Engineer: The target is a WD40 repeat protein from Cyclobacteriaceae: MNKPCTFYIHLFVVLMFWSCASDRSSQESVSDIQNGEILEEQILAENGLQQIKQWSDYWKEKSPTFNPAAFTLERKETFEELEWPEENPIVSGNPFYPYLIPNPEGKGVVDIYSYKVFVPAEGKPGFQPDSEVIFFKENGMRERLLFIGPSGGFEEAVWVSPDKLLVAGYFEEEEGVSPKLWLVDIQSKQYSIFKHPVITTNLDKQGYLIRKLSNIDF

The starting design is a 66-residue minibinder: SIEEEFKEVRRKIREWFKRSANARKEFQRIAFEEGDEEKAMRKYREIDKEFKKLYKEYIEIKERAQ

The two are predicted to dock like this:
């Protein structure tokens, strides 16, 4: 039985994107439950990809062997919620305002771009080393849902249910760049990572963001 | 205990997030004010390396608790 943790921590880690898929369950009834959850998450991820077809089209353009149906579950992580009071600074007039991703039940809005892209008052925008997925909740609290260092990035996101956010992006290893998906459950603070067999050296890691963020003059 | 090990590694990760906020400001200064992205990234890699080590420690503790 897992003991409740008394700390409010969102553990967003660079290394969550590389691991061997493993199944520690040995009981038949536990295996049936886990298999049902894997199928449900696979269906949600596939549905989300259809809603962000522009992301799949971009990856197909850069790697013709890309197949959105080839994503498979890599692993799952569980972390306790950690949040801070912060009024959402991304309001009308902010360059990231058009790219906010509102929750379908009004629970808040998601931003995946403002941590990665630096937009100065004067001069050209630039790219910072890390990426994050921030949830600005309707109650005035700010929550970091995902974080990734320079080897990875978040490119697109869509709510696939009121409690589940699909995030699409990449992770770079020595051999090249691979597409990745994160399916985040904002109630349980779990996320599932999906891997893809494509590895390409023909990807500008900033290319999708430049295309997506057309209101920002890179 | 396993519980004490989790508490300690979580504490280290929280402290790392505080240092990473400062490192991000320094990256902005070097990369965008001084115009030296290569230097900014080189300095930032040291902070990223530390995080990878802490995350590995966290995963190892988690696996032993299973």
């Amino acid at each position: 039985m897992n003991k409740p943790c008394t700390f409010y921590i969102h553990l967003f880690v660079v290394l969550m994107f590389w691991s061997c898929a493993s199944d520690r369950s040995s009981q038949e009834s536990v295996s049936d439950i886990q298999n049902g959850e894997i199928l449900e998450e696979q269906i949600l991820a596939e549905n989300g990809l259809q809603q962000i077809k522009q992301w799949s089209d971009y990856w197909k353009e850069k790697s013709p062997t890309f197949n959105p149906a080839a994503f498979t579950l890599e692993r799952k992580e569980t972390f306790e919620e950690l949040e801070w009071p912060e009024e959402n600074p991304i309001v009308s007039g902010n360059p990231f305002y058009p790219y906010l991703i509102p929750n379908p039940e009004g629970k808040g809005v998601v931003d995946i771009y403002s941590y990665k892209v630096f937009v100065p008052a004067e001069g050209k925008p630039g790219f910072q080393p890390d990426s994050e997925v921030i949830f600005f909740k309707e109650n005035g609290m700010r929550e970091r849902l995902l974080f990734i260092g320079p080897s990875g990035g978040f490119e697109e996101a869509v709510w696939v249910s009121p409690d589940k956010l699909l995030v699409a992006g990449y992770f770079e290893e020595e051999e090249g760049v691979s597409p990745k998906l994160w399916l985040v459950d904002i109630q349980s603070k779990q996320y599932s990572i999906f891997k893809h067999p494509v590895i390409t050296t023909n990807l500008d890691k900033q290319g999708y963001l430049i295309r997506k963020l057309s209101n920002i003059d890179f | 205990s396993i519980e004490e090990e989790f508490k300690e590694v979580r504490r280290k990760i929280r402290e790392w997030f505080k240092r990473s906020a400062n490192a991000r400001k320094e990256f902005q200064r070097i990369a965008f004010e001084e115009g030296d992205e290569e230097k900014a990234m080189r300095k930032y890699r040291e902070i990223d390396k530390e995080f990878k080590k802490l995350y590995k420690e966290y995963i190892e503790i988690k696996e032993r608790a299973q």

How does it sit?

Analyst: The structures here are computed, so every effect on binding is a prediction, not a measurement. Both binder helices meet the target. R24, F27, Q28, F32, M41 and Y44 gather around the target loops carrying Y115, F118 and G126 to D130. Binder W16 rests on target F147, while Y58 and K62 reach target F79 and E77. Residues numbered above 66 always belong to the target.

Engineer: What do F17Q, R24I and F27R do together?

Analyst: F17 grazes target R144, and F27 rests on P129. R24 lies against Y115 and hydrogen-bonds to its backbone and to Q128. The combination is predicted to be harmful. No reliable pose emerges, and the blame cannot be divided.

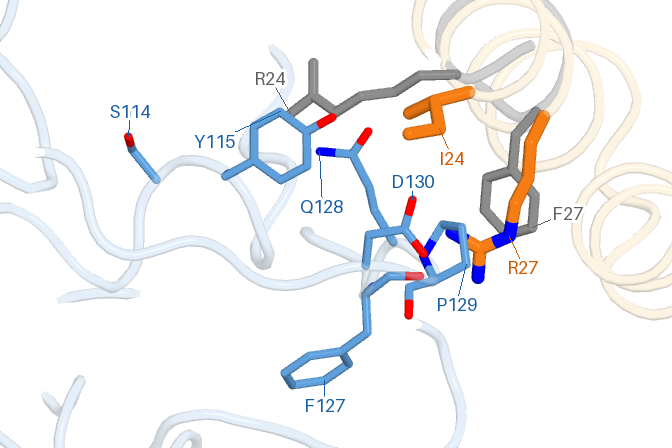
R24I and F27R overlaid on the starting pose near target Y115, Q128 and P129, with old side chains gray, new ones orange and target residues blue. Dashes in these pictures mark polar contacts in a single prediction; some don't hold up in repeat predictions, and the text doesn't count them.

Engineer: And F27V alone?

Analyst: This replaces the ring on target P129. Predicted binding is weaker, with no dependable pose. Aromatic rings stack well on proline, and valine is probably too short to compensate.

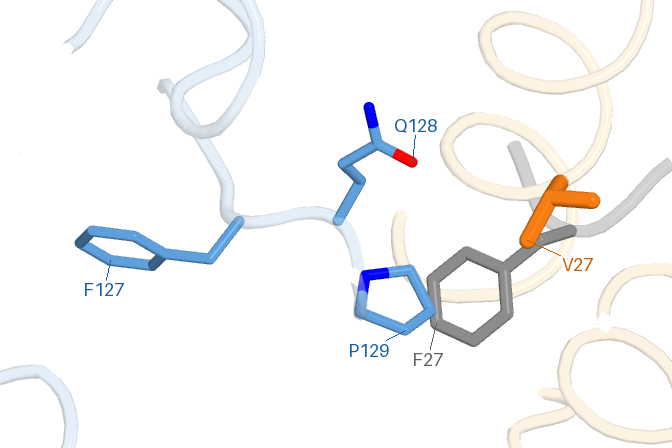
F27V beside target F127, Q128 and P129.

Engineer: What about Y44L, on helix 2?

Analyst: Y44 touches target P129 and D130 and hydrogen-bonds to the latter. The substitution is a predicted loss. The binder's placement becomes uncertain, perhaps because leucine offers neither a ring for the proline nor a hydroxyl for the aspartate.

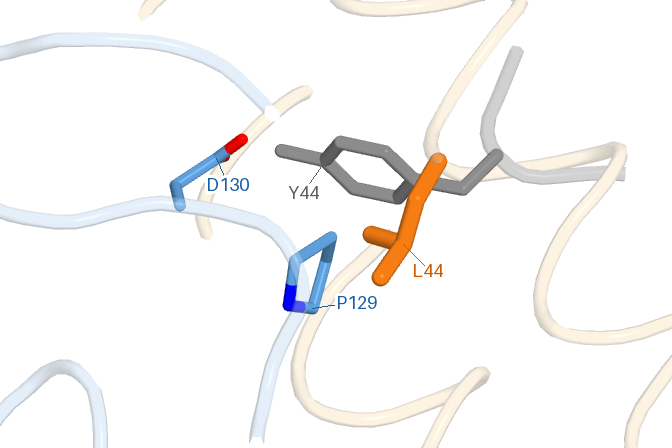
Y44L overlaid on the starting pose at target P129 and D130.

Engineer: How does R24N fare?

Analyst: R24 links the target's Y115 backbone and Q128. Predicted binding weakens, and no clear pose remains. Asparagine can form hydrogen bonds but likely lacks the reach. The starting design is still the parent, meaning the best so far.

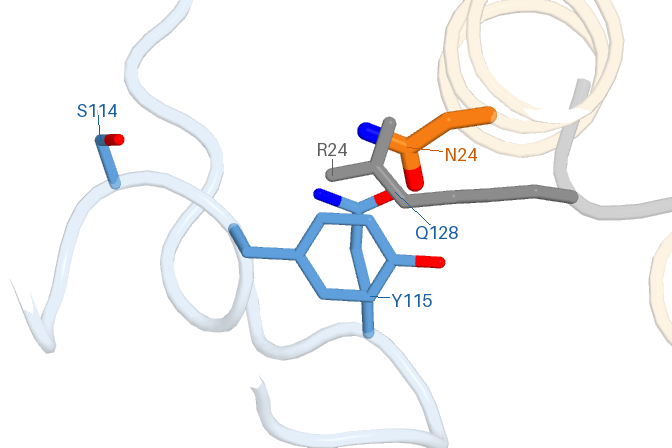
R24N near target S114, Y115 and Q128.

Engineer: What happens with R10L and K62E?

Analyst: R10 has no stable target contact, and K62 forms a salt bridge with E77. The pair is a predicted gain and becomes the parent. In a shifted pose, E62 pairs with R75, binder L10 brushes target L11, and F17 settles on F147. The new charge pairing may be responsible, but this round cannot separate the substitutions.

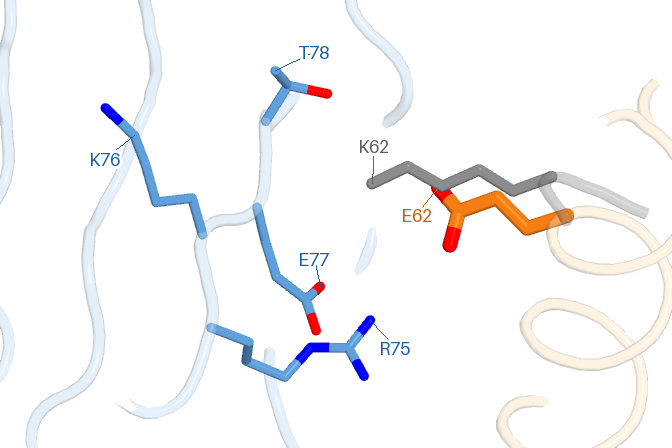
K62E beside target R75 and E77.

Engineer: And F27S with F51Y?

Analyst: F27 covers target P129, while F51 only skims target I9. Predicted binding is far weaker, with no trustworthy pose. Given F27V, losing the ring at 27 is a plausible cause, though F51Y could contribute.

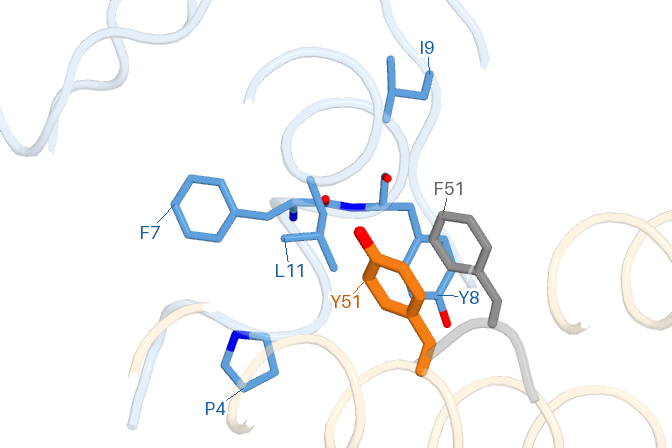
F51Y near target F7, Y8 and I9.

Engineer: What about R24L with Y44L?

Analyst: R24 hydrogen-bonds to target Y115 and Q128, and Y44 to D130. The result is a large predicted loss. The binder has no convincing placement, consistent with leucine side chains being unable to make those bonds.

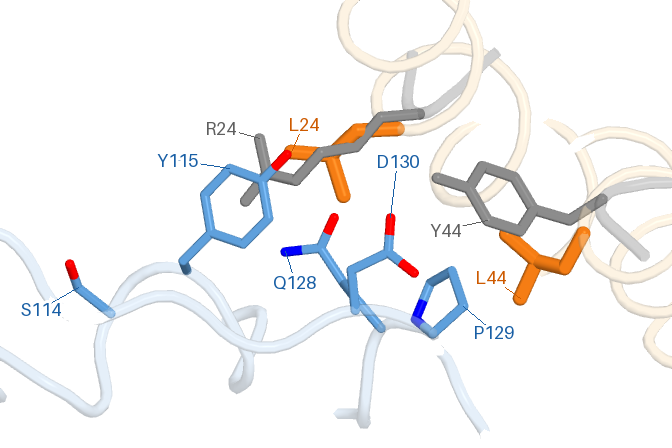
R24L and Y44L overlaid on the parent's pose near target Y115, Q128 and D130.

Engineer: What does reverting with L10R do?

Analyst: Binder L10 makes only glancing contact with target L11. The reversal is predicted to be helpful and is kept. The pose moves and R10 just reaches E80, too faint a contact to explain the result. The parent now differs from the start only by K62E, so that substitution is a predicted gain on its own.

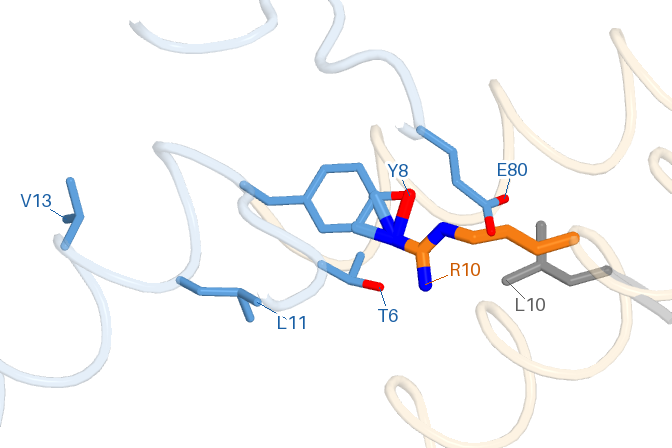
L10R near target L11 and E80.

Engineer: And F51Y by itself?

Analyst: In this parent, F51 leans on target F147. The substitution is predicted to be harmless, with no clear gain, and is not kept. Y51 still meets F147, as a similar ring might, while the pose shifts and Q28 stops packing against Q128.

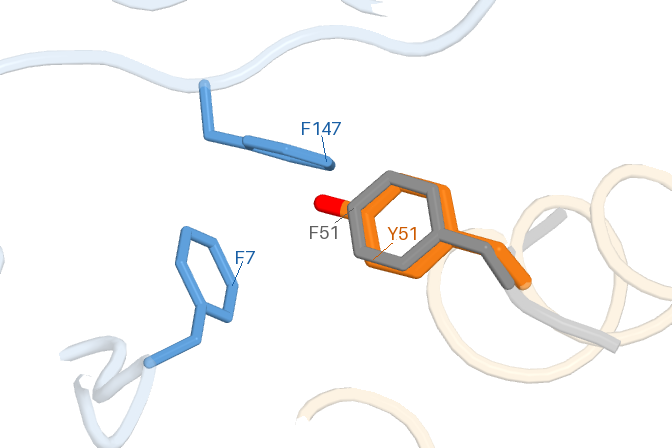
F51Y beside target F7 and F147.

Engineer: How about R14A, F32L and Y44I?

Analyst: R14 forms a salt bridge with target E80, and F32 nestles against F118, G126 and Q128. Y44 touches P129 and P150 and bonds to D130. Predicted binding is much weaker, and no pose is reliable. Removing a charge and two rings probably costs several contacts, though their shares are unknown.

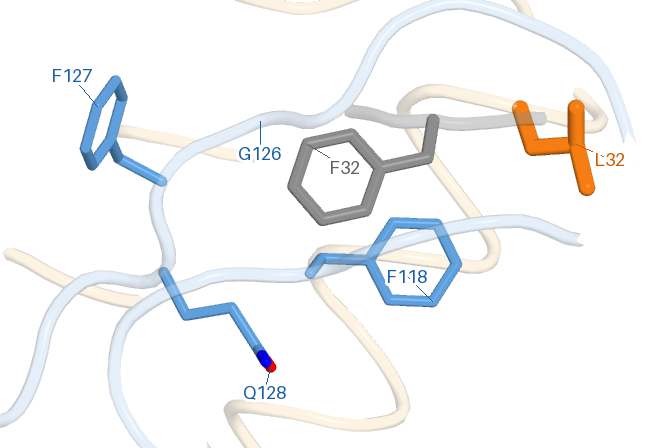
F32L overlaid on the parent's pose near target F118, G126 and Q128.

Engineer: What does W16V do?

Analyst: W16 lies against target F147. This single substitution is predicted to be very harmful, leaving no well-defined pose. A small branched side chain presumably cannot replace tryptophan's broad aromatic face.

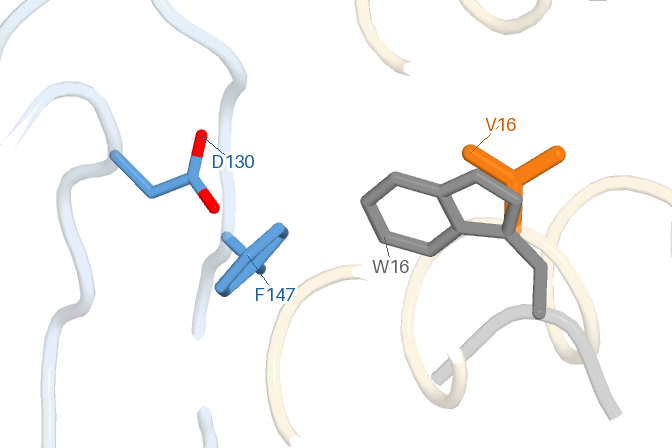
W16V near target D130 and F147.

Engineer: What about F51Y, Y55K and Y58K together?

Analyst: F51 contacts target F147, Y55 touches and hydrogen-bonds to E77, and Y58 bonds to the T78 backbone. Predicted binding is far stronger, and all three enter the parent. The pose shifts, and Y51 keeps F147 while adding a hydrogen bond to E80. K55 forms a salt bridge with E77, and K58 retains the backbone bond while lying against E80. Binder R10 also gains contacts with T78, the F79 backbone and E81.

Lysines plausibly suit this acidic stretch. F51Y was neutral alone, so the gain seems to need at least one lysine, possibly working with the tyrosine.

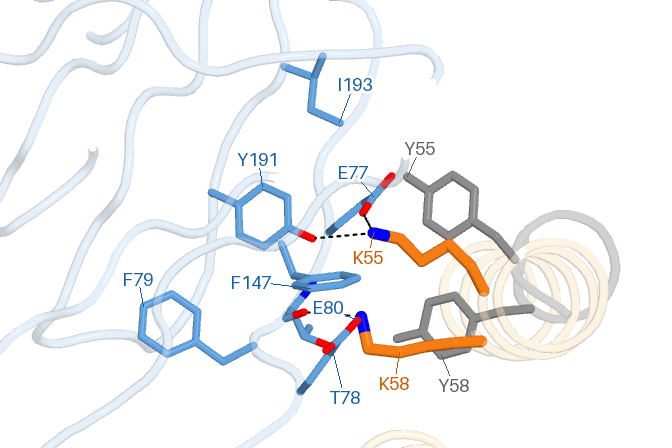
Y55K and Y58K along target E77, T78 and E80.

Engineer: And K58N?

Analyst: K58 meets the target's T78 backbone and E80. The change is predicted to be harmless but no improvement, so the parent keeps lysine. N58 has no lasting contact, R10 loses E81, and I13 loses E80. The contacts do not explain why this costs so little.

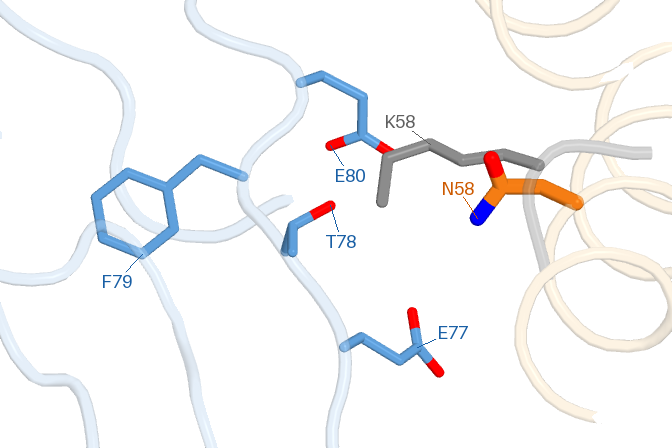
K58N near target T78 and E80.

Engineer: What comes of K55E with E62Q?

Analyst: K55 pairs with target E77. E62 pairs with R75 and hydrogen-bonds to T78, although it also sits near the like-charged E77. This round is a predicted loss. E55 now puts a negative charge beside E77, and Q62 only grazes K76 to T78. K58 picks up a salt bridge with E77, but R10 loses its T78 and E81 contacts. Repulsion at 55 and the missing R75 bridge could both matter.

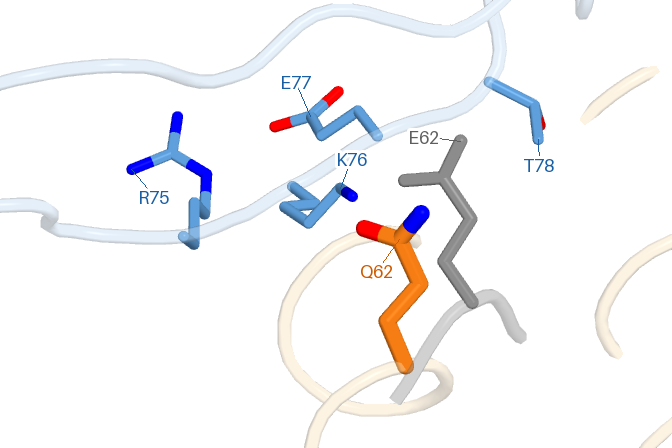
E62Q beside target R75, E77 and T78.

Engineer: And R14E, F17Y and R24W?

Analyst: R14 bonds to the target's E81 backbone and touches L82. F17 sits among E80, L82, R144 and F147, and R24 holds Y115 and Q128. Predicted binding is weaker, so the parent stands. E14 and Y17 both touch L82 and W84, but the E81 bond is gone, and Y17 keeps R144 without E80 or F147. W24 spreads over Y115 and Q128 to D130, keeping the Q128 bond but not the one to Y115. F32 also loses F127. The missing backbone bonds may contribute, but no substitution is isolated.

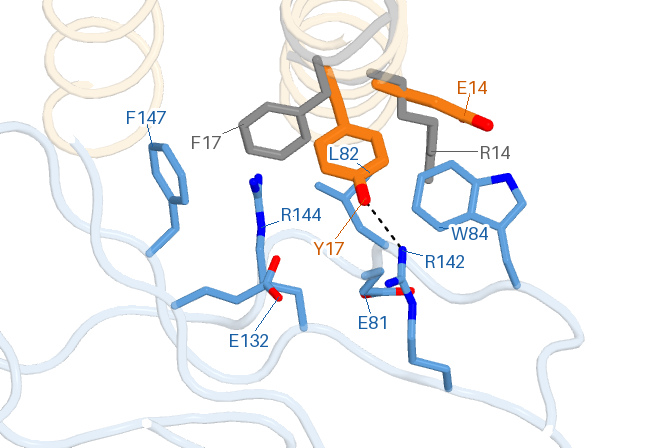
R14E and F17Y near target E81, L82, W84 and R144.

Engineer: Which design comes out best overall?

Analyst: The one carrying F51Y, Y55K, Y58K and K62E, with a confidently modelled interface and far stronger predicted binding than the start: SIEEEFKEVRRKIREWFKRSANARKEFQRIAFEEGDEEKAMRKYREIDKEYKKLKKEKIEIEERAQ

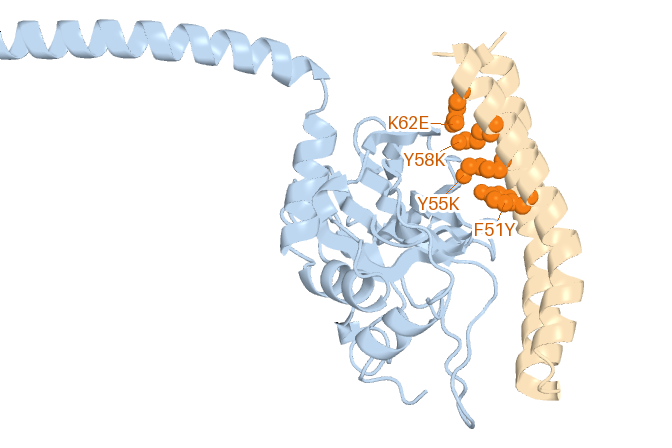
The whole complex, with the target pale blue, the binder pale orange, and F51Y, Y55K, Y58K and K62E as orange spheres.

Engineer: So what does this target want from a binder?

Analyst: The predictions favor large anchors: tryptophan at binder position 16 against target F147, phenylalanine at 27 on P129, tyrosine at 44 for P129 and D130, and arginine at 24 reaching the Y115 backbone and Q128. Single substitutions support each. Binder F17 and F32 also make broad contacts, but their evidence comes only from combined changes.

Along target R75 to E81, the predictions favor matching charges locally, with glutamate at 62 for R75, arginine at 10 near E80 and E81, and probably lysine at 55 for E77. Tyrosine at 51 can reach both F147 and E80, while 58 accepts lysine or asparagine. They argue against trading the anchors for smaller side chains and, less certainly, against an acid at 55 facing E77.